Fitting a nanobody to ribosomal protein uL14m

This site on the large ribosomal subunit protein uL14m, from Dikarya, posed a problem of mixed chemistry. Its strands and loops placed nonpolar side chains among charged ones, and covering such a surface means displacing water from both kinds. Every structure and outcome here was computed rather than measured, with each effect judged by comparing predicted interfaces.

Target sequence: MIQLKTMLNCIDNSGAAVVECAKVLKMKRHAKIGDRIIVVVQKQRNFSESGPGASVSTSAANKVRRGDIRHAVVVRTVKKLQRPDGSVVKFDDNACVLINKAGEPIGTRLNGVVGTELRKMKWSKILSLAPMHL

Starting nanobody: EVQLVESGGGLVQPGRSLTLSCAASGFTFKDSLMGWYRQAPGKQRELVAAIHESHGVLIDSVRGRFTISRDNAKNSIYLQMNSLRPEDTALYYCARFDFESDSSGPDIYWGQGTQVTVSS

Predicted complex (target, then binder):
């Protein structure tokens, strides 16, 4: 479960690499896959600009920087999760995707796996952008 | 209206400590996300710490040296700054984050700032 001070990997191309949970929304003390949180960007990605057309990033207005505070959706957790079919899943890390207040991803691409629990929470855009659901 | 009044800044020697205070009014304090920013001469304003309830988040450069706290009875937040270094010299601003109207990040309400100078 995600709680205050939990570090998460940001898997989108918004410019954030590692974020820290500053608030769990909806009066919850802990966040699970599909929950919205407020994060502080602790590390931003280094973009290497090499070759024509190789770099893809959001516009300067949408690019996040270290110290920014943003909405995020939890997409992976290291905490074991028992699913209704009796199976148990855990991920190797905690991960999130940055969103705006309206719930739209700030980035245009996701890298890696997201939990299928996002479907119940109707995170359709995140699911469509993710290369794999587990 | 939101009002934030900082105090506690000053001139100190390296290695010493200061406590900054911020008194807040004009909003529901208990559940608010608040924090401290700083702006060194010639640099952009940067986040130092944020706090919600009793749990603070700090940037890496001050982790282990600074602590953020809050007192709901006094509608105040505090920044305890230990082991101060010359690079901590800056104007320190209290901030309140408002997520009501922003599509990609919060509106931020600022205080007037309190100067901290760390010099031998």
């Amino acid at each position: 479960m995600i709680q205050l001070k939990t570090m998460l990997n940001c898997i989108d191309n918004s410019g954030a690499a590692v974020v820290e949970c500053a608030k769990v929304l909806k009066m919850k003390r802990h966040a699970k896959i599909g929950d919205r949180i407020i994060v502080v960007v602790q590390k931003q990605r280094n973009f290497s600009e090499s070759g024509p057309g190789a770099s893809v990033s959001t516009s300067a207005a949408n690019k996040v920087r270290r110290g920014d505070i943003r909405h995020a959706v939890v997409v992976r957790t290291v905490k074991k999760l028992q699913r209704p079919d009796g199976s148990v899943v855990k991920f190797d890390d905690n991960a999130c995707v940055l969103i705006n207040k309206a719930g739209e991803p700030i980035g245009t691409r996701l890298n890696g796996v997201v939990g299928t629990e996002l479907r119940k929470m109707k995170w359709s855009k995140i699911l469509s952008l993710a290369p794999m659901h587990l | 209206e939101v009002q934030l009044v900082e105090s506690g800044g000053g001139l100190v020697q390296p290695g010493r400590s200061l406590t900054l205070s911020c008194a807040a009014s004009g909003f529901t304090f208990k559940d608010s996300l608040m924090g401290w920013y700083r702006q060194a001469p010639g640099k952009q304003r940067e986040l130092v710490a944020a706090i919600h309830e009793s749990h603070g988040v700090l940037i890496d450069s001050v982790r282990g040296r600074f602590t953020i706290s809050r007192d709901n009875a006094k509608n105040s937040i505090y920044l305890q700054m230990n082991s101060l270094r010359p690079e901590d010299t800056a104007l320190y601003y209290c901030a309140r984050f408002d997520f009501e109207s922003d599509s990609s990040g919060p509106d931020i309400y600022w205080g007037q700032g309190t100067q901290v100078t760390v010099s031998s």

The first candidate combined H55W in CDR2 with S104W in CDR3, and predicted affinity fell. H55 had rested against target L4, and the S104 backbone had hydrogen bonded to target R70. The variant could not be placed reliably, so crowding by the bulky indoles was only a guess. The starting design remained the running best.

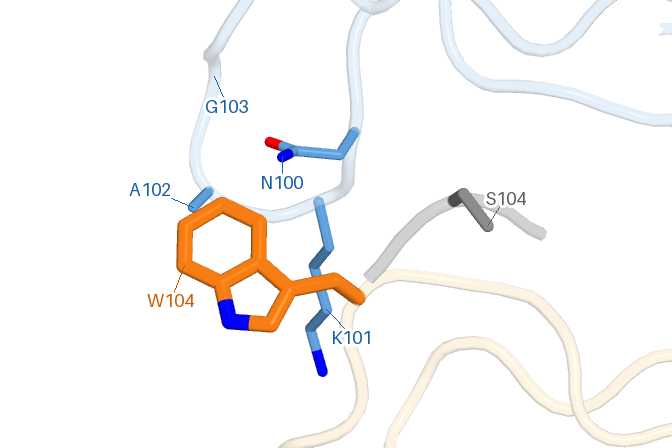
S104W overlaid on the earlier pose near target N100, K101 and A102, with the old side chain gray, the new one orange and target residues blue. Only one of the repeated predictions is pictured each time, with dashes for its possible hydrogen bonds; the text counts only contacts that most of the models share.

S104Q alone left predicted affinity about the same and was not kept. The backbone hydrogen bond to target R70 disappeared and glutamine found no lasting partner, suggesting that this bond contributed little.

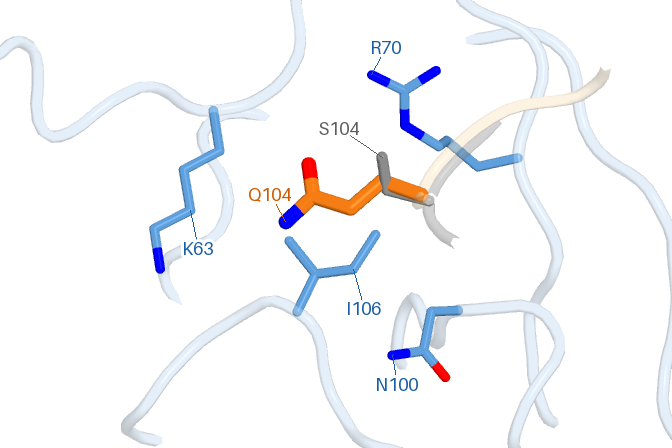
S104Q with target K63, R70, N100 and I106.

H52F in CDR2 gave a better predicted binder and became the running best. Histidine had leaned only on target K23, whereas phenylalanine also reached A22, I38, V40 and I69. These strand residues formed a nonpolar patch, which probably suited a ring with no nitrogens needing hydrogen bond partners.

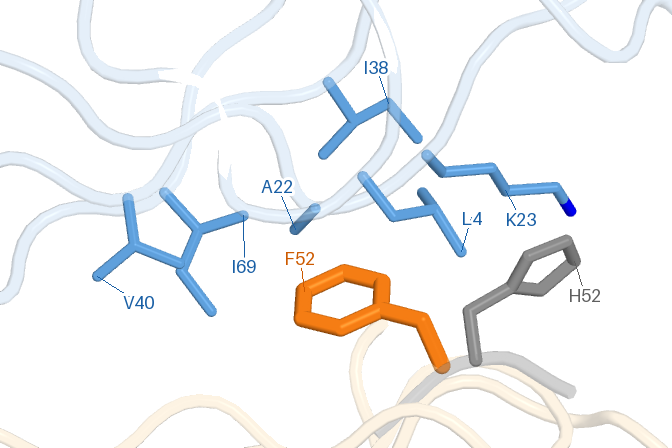
H52F with target A22, K23, I38, V40 and I69.

Adding H55N raised predicted affinity, and it was carried forward. Histidine had packed against target L4, K5 and A22. Asparagine stayed against L4 while hydrogen bonding to K5 and the A22 backbone, and the backbone of binder G56 also bonded to K5. The small amide apparently matched the polar groups here better than the ring had.

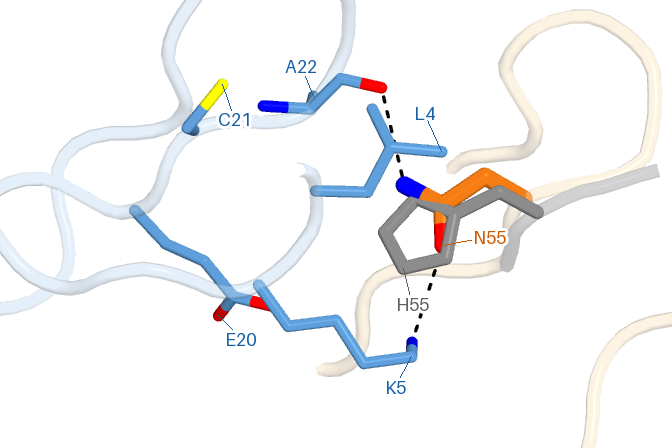
H55N with target L4, K5 and A22.

L58I in CDR2 and S103R in CDR3 together were expected to help, and both joined the running best. Binder position 58 kept its backbone hydrogen bond to target Q42, while position 103 still only grazed target N100 and K101. The contacts did not explain the gain, and neither substitution could be credited alone.

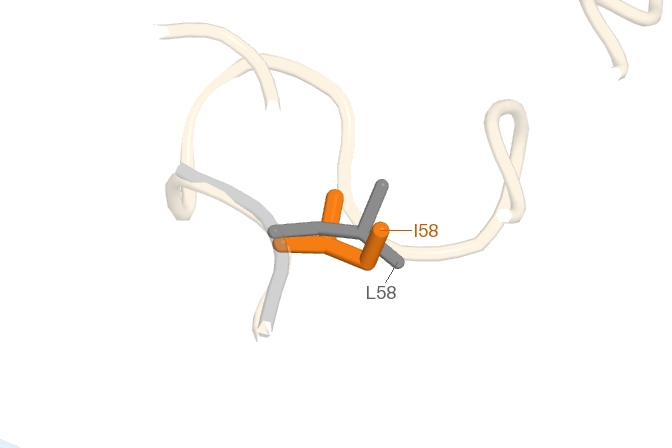
L58I, with no target residue near enough to draw.

With F52L and N55I, both in CDR2, predicted affinity fell sharply, and the pair was dropped. It removed the ring on the target's nonpolar patch along with the amide that bonded to target K5 and A22. No trustworthy pose emerged, and either loss could have been responsible.

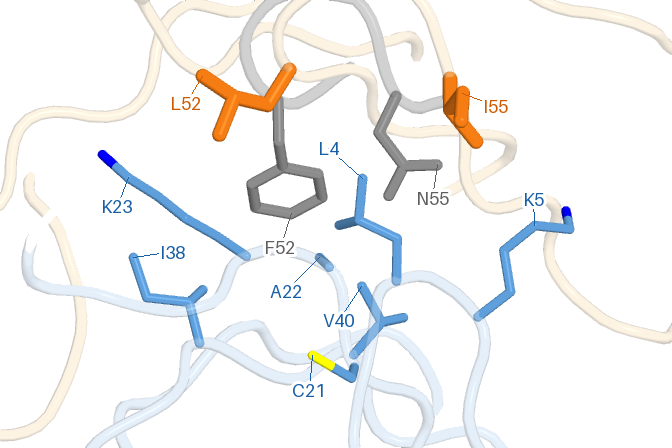
F52L and N55I with target L4, K5, A22, I38 and V40.

V57N in CDR2 made a poorer predicted binder and was rejected. Asparagine retained valine's packing against target E20, A22 and V40, and added hydrogen bonds to E20 and the C21 backbone. However, binder F52 lost target V40 and I69, and binder N55 lost its bond to target K5. The new bonds seemingly did not repay the disturbance next door.

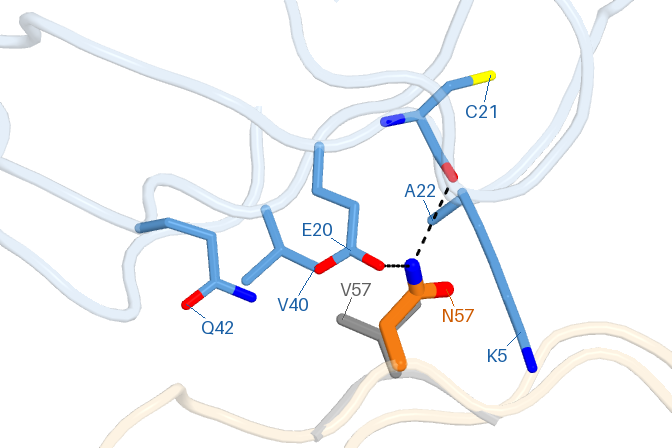
V57N with target E20, C21, A22 and V40.

Pairing E53G in CDR2 with F99Y in CDR3 was expected to hurt badly, so the running best stood. Glycine gave up a salt bridge to target K23. Tyrosine kept target H71 and gained I38, but lacked phenylalanine's contact with I69 and its backbone hydrogen bond to K101. Binder S104 also left target I106. The cost could not be divided between the lost charge and the added hydroxyl.

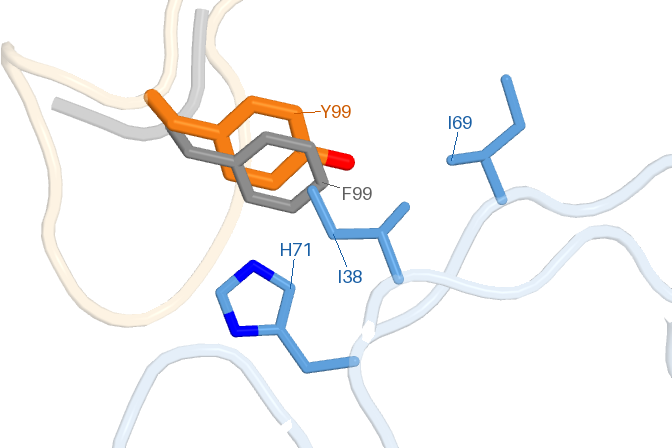
F99Y with target I38, I69 and H71, the old binder overlaid on the new pose.

F97V in CDR3 made no appreciable difference to predicted affinity, and F97 stayed. Valine still met target I69, and binder F99 picked up target R70. A smaller nonpolar side chain appeared sufficient at this position.

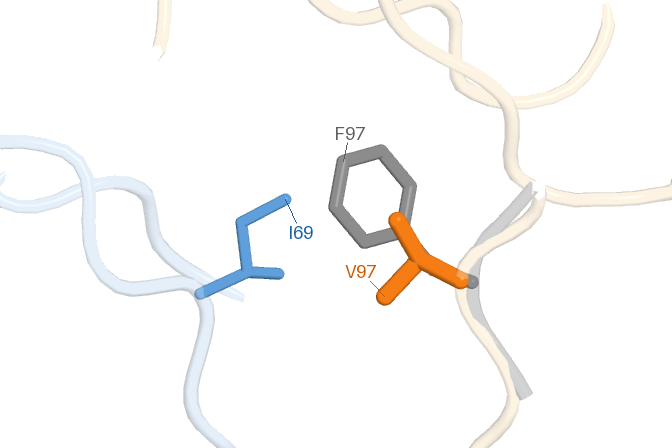
F97V with target I69.

F99S produced a much poorer predicted binder and was discarded. Phenylalanine had lain against target I69 and H71, with its backbone bonded to K101, while serine merely brushed K23, I38 and H71. Binder F52 also lost target A22, I38 and V40. New contacts, including a salt bridge from binder D107 to target K101, did not compensate. The F99 ring probably helped seat CDR2 as well as its own loop.

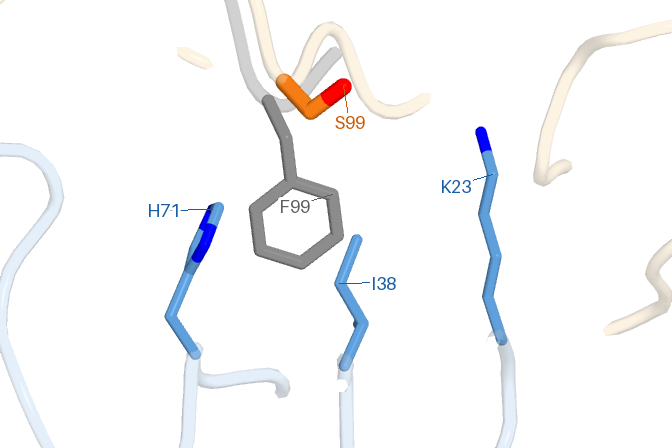
F99S with target K23, I38 and H71, the old binder overlaid on the new pose.

The next candidate carried L33R in CDR1 and I59L in CDR2, and its predicted affinity fell steeply. Neither was kept. L33 had touched target I69, whereas arginine lay against target K23, bringing positive charges together. Position 59 went from skimming target V40, V41, Q42, R66 and G67 to packing against R66, and CDR3 gained some contacts. Repulsion was a plausible cause, although L33R was never tested alone.

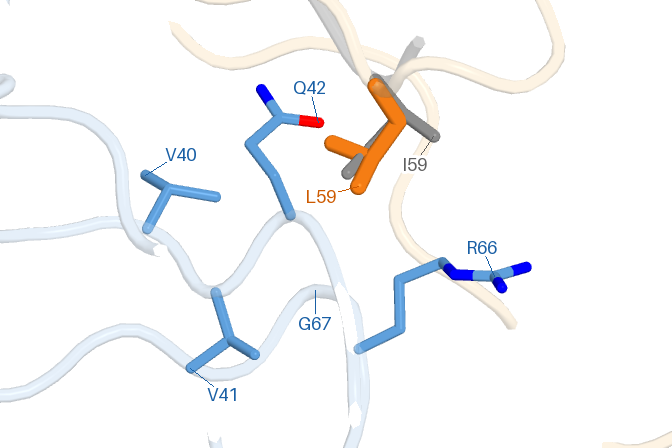
I59L with target V40, V41, Q42, R66 and G67.

I59Q by itself lowered predicted affinity and was set aside. Of isoleucine's light contacts, glutamine retained only target Q42 and R66, and binder framework residue D60 lost its backbone hydrogen bond to Q42. Isoleucine may have mattered by positioning the neighbouring backbone.

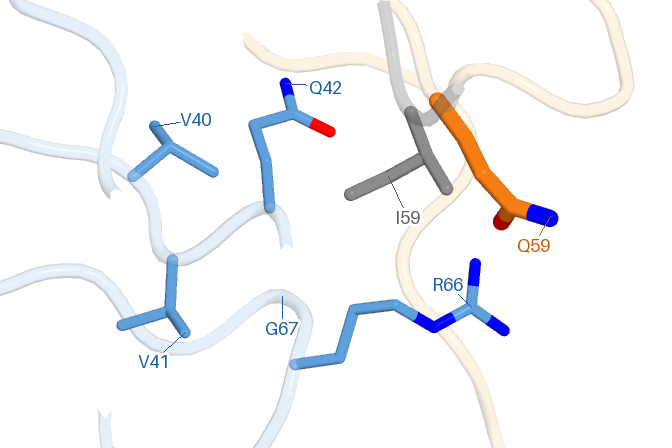
I59Q with target V40, Q42, R66 and G67.

F52Y was a poorer predicted binder, leaving the running best unchanged. Where phenylalanine had covered target A22, I38, V40 and I69, tyrosine rested only on K23. The salt bridge from binder E53 to target K23 and the bond from binder N55 to target K5 also went. A hydroxyl is costly to bury without a partner, which may have kept the ring off the patch.

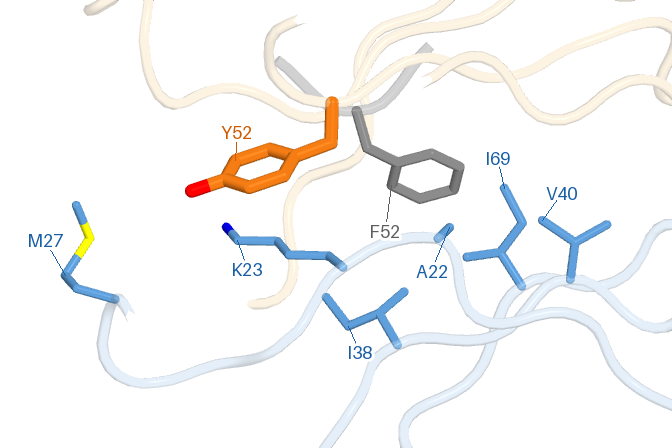
F52Y with target A22, K23, I38, V40 and I69.

A50V in CDR2 with R103Q in CDR3 was expected to hurt and was not adopted. Valine turned alanine's marginal contact with target I69 into real packing, but binder F52 lost target A22, I38 and V40. Glutamine, like arginine, only grazed target N100 and K101. Valine may have crowded the F52 ring, though an effect of the lost charge could not be excluded.

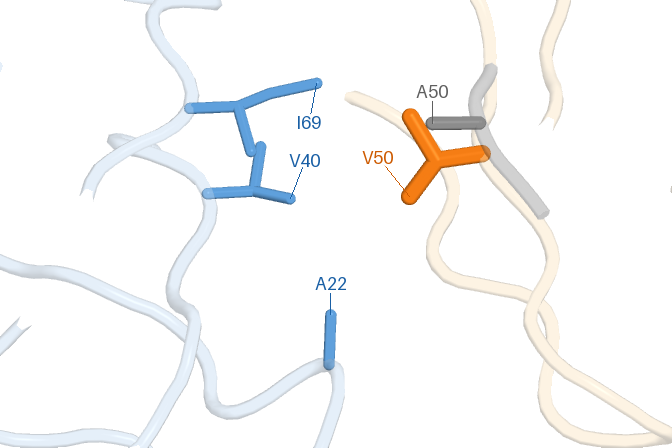
A50V with target A22, V40 and I69.

F52R sent predicted affinity far down, and phenylalanine was retained. The variant had no dependable pose from which to read contacts. A charged side chain was presumably a poor substitute for the ring covering target A22, I38, V40 and I69, especially with K23 nearby.

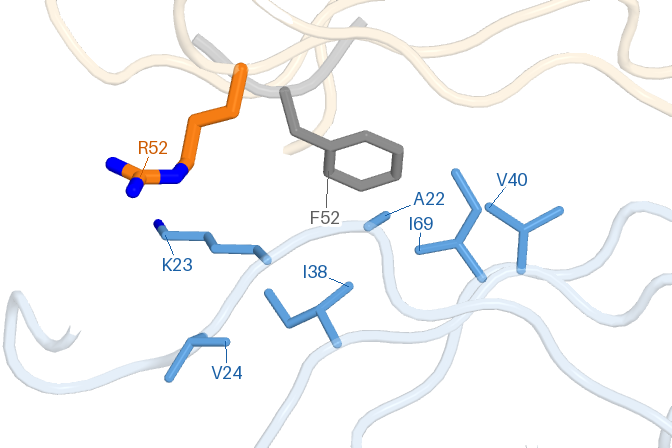
F52R with target A22, K23, I38, V40 and I69.

When F52Y was combined with S104D, predicted affinity fell, and neither was kept. Tyrosine again traded the nonpolar patch for target K23, binder E53 lost its salt bridge, and binder N55 lost its bonds to target K5 and A22. Serine had packed against target I106, while aspartate only skimmed R70, N100 and I106. The result resembled F52Y alone, so it revealed little about aspartate.

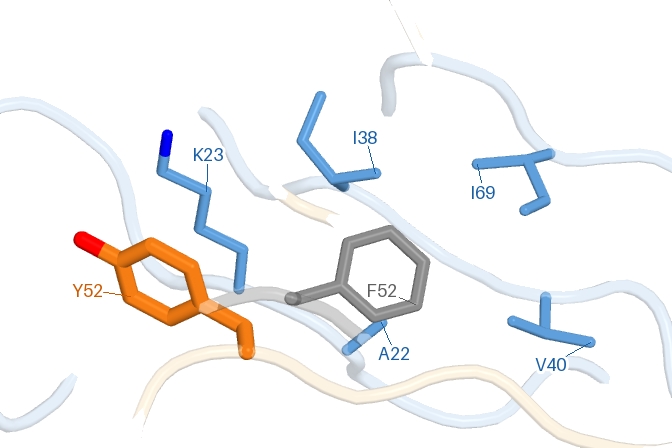
F52Y with target A22, K23, I38, V40 and I69.

V57Q gave a far poorer predicted binder and was rejected. Glutamine kept valine's contacts with target E20, A22 and V40 and hydrogen bonded to the C21 backbone. As with asparagine, binder F52 lost target V40 and binder N55 lost its bond to target K5. The longer amide may have been harder to accommodate, but the contacts did not account for the larger drop.

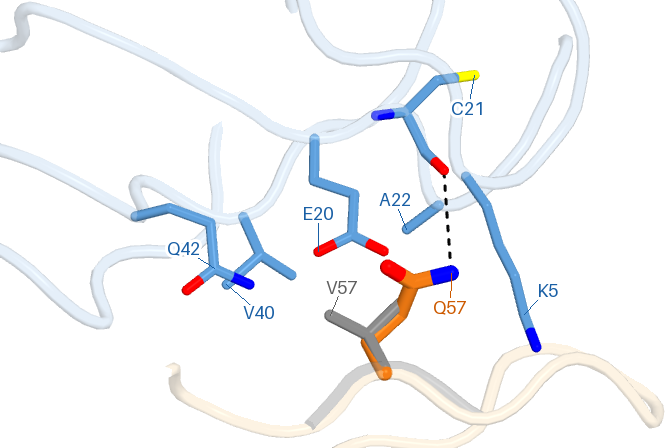
V57Q with target E20, C21, A22 and V40.

The best design overall carried H52F, H55N, L58I and S103R. It was a far better predicted binder than the start, with moderate confidence in its modelled interface.

Final sequence: EVQLVESGGGLVQPGRSLTLSCAASGFTFKDSLMGWYRQAPGKQRELVAAIFESNGVIIDSVRGRFTISRDNAKNSIYLQMNSLRPEDTALYYCARFDFESDRSGPDIYWGQGTQVTVSS

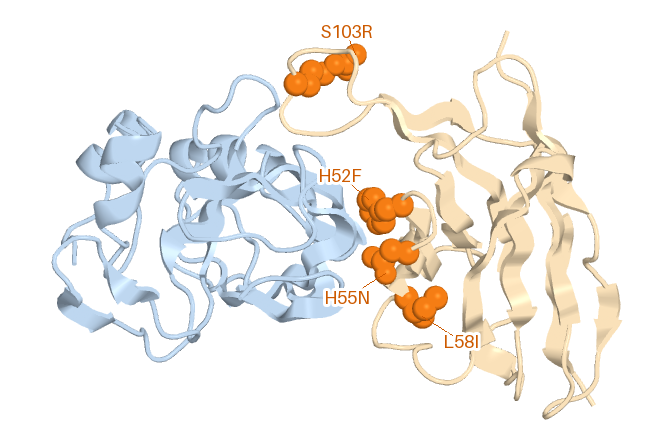
The final complex, with the target pale blue, the binder pale orange and side chains that differ from the start as orange spheres.

The predictions favored a nonpolar centre with polar contacts around it. In the centre, binder F52 covered target A22, I38, V40 and I69, binder F99 lay on target I69 and H71, and the compact binder V57 met target E20, A22 and V40. Binder L33 and F97 also touched target I69, with valine serving about as well at 97. Around them, the predictions favored a small amide at binder position 55 for target K5 and the A22 backbone, and isoleucine over glutamine at 59. The best design also held salt bridges from binder E53 to target K23 and from binder R63 to target E20, while I58 and R103 were supported only as a pair.

The predictions disfavored tyrosine or arginine at binder position 52, amides at 57 and serine at 99. Less certainly, they argued against positive charge at 33 and extra bulk at 50. Several poorer candidates gained a hydrogen bond or salt bridge while F52 lost part of its patch, so a new contact was best judged by what it displaced.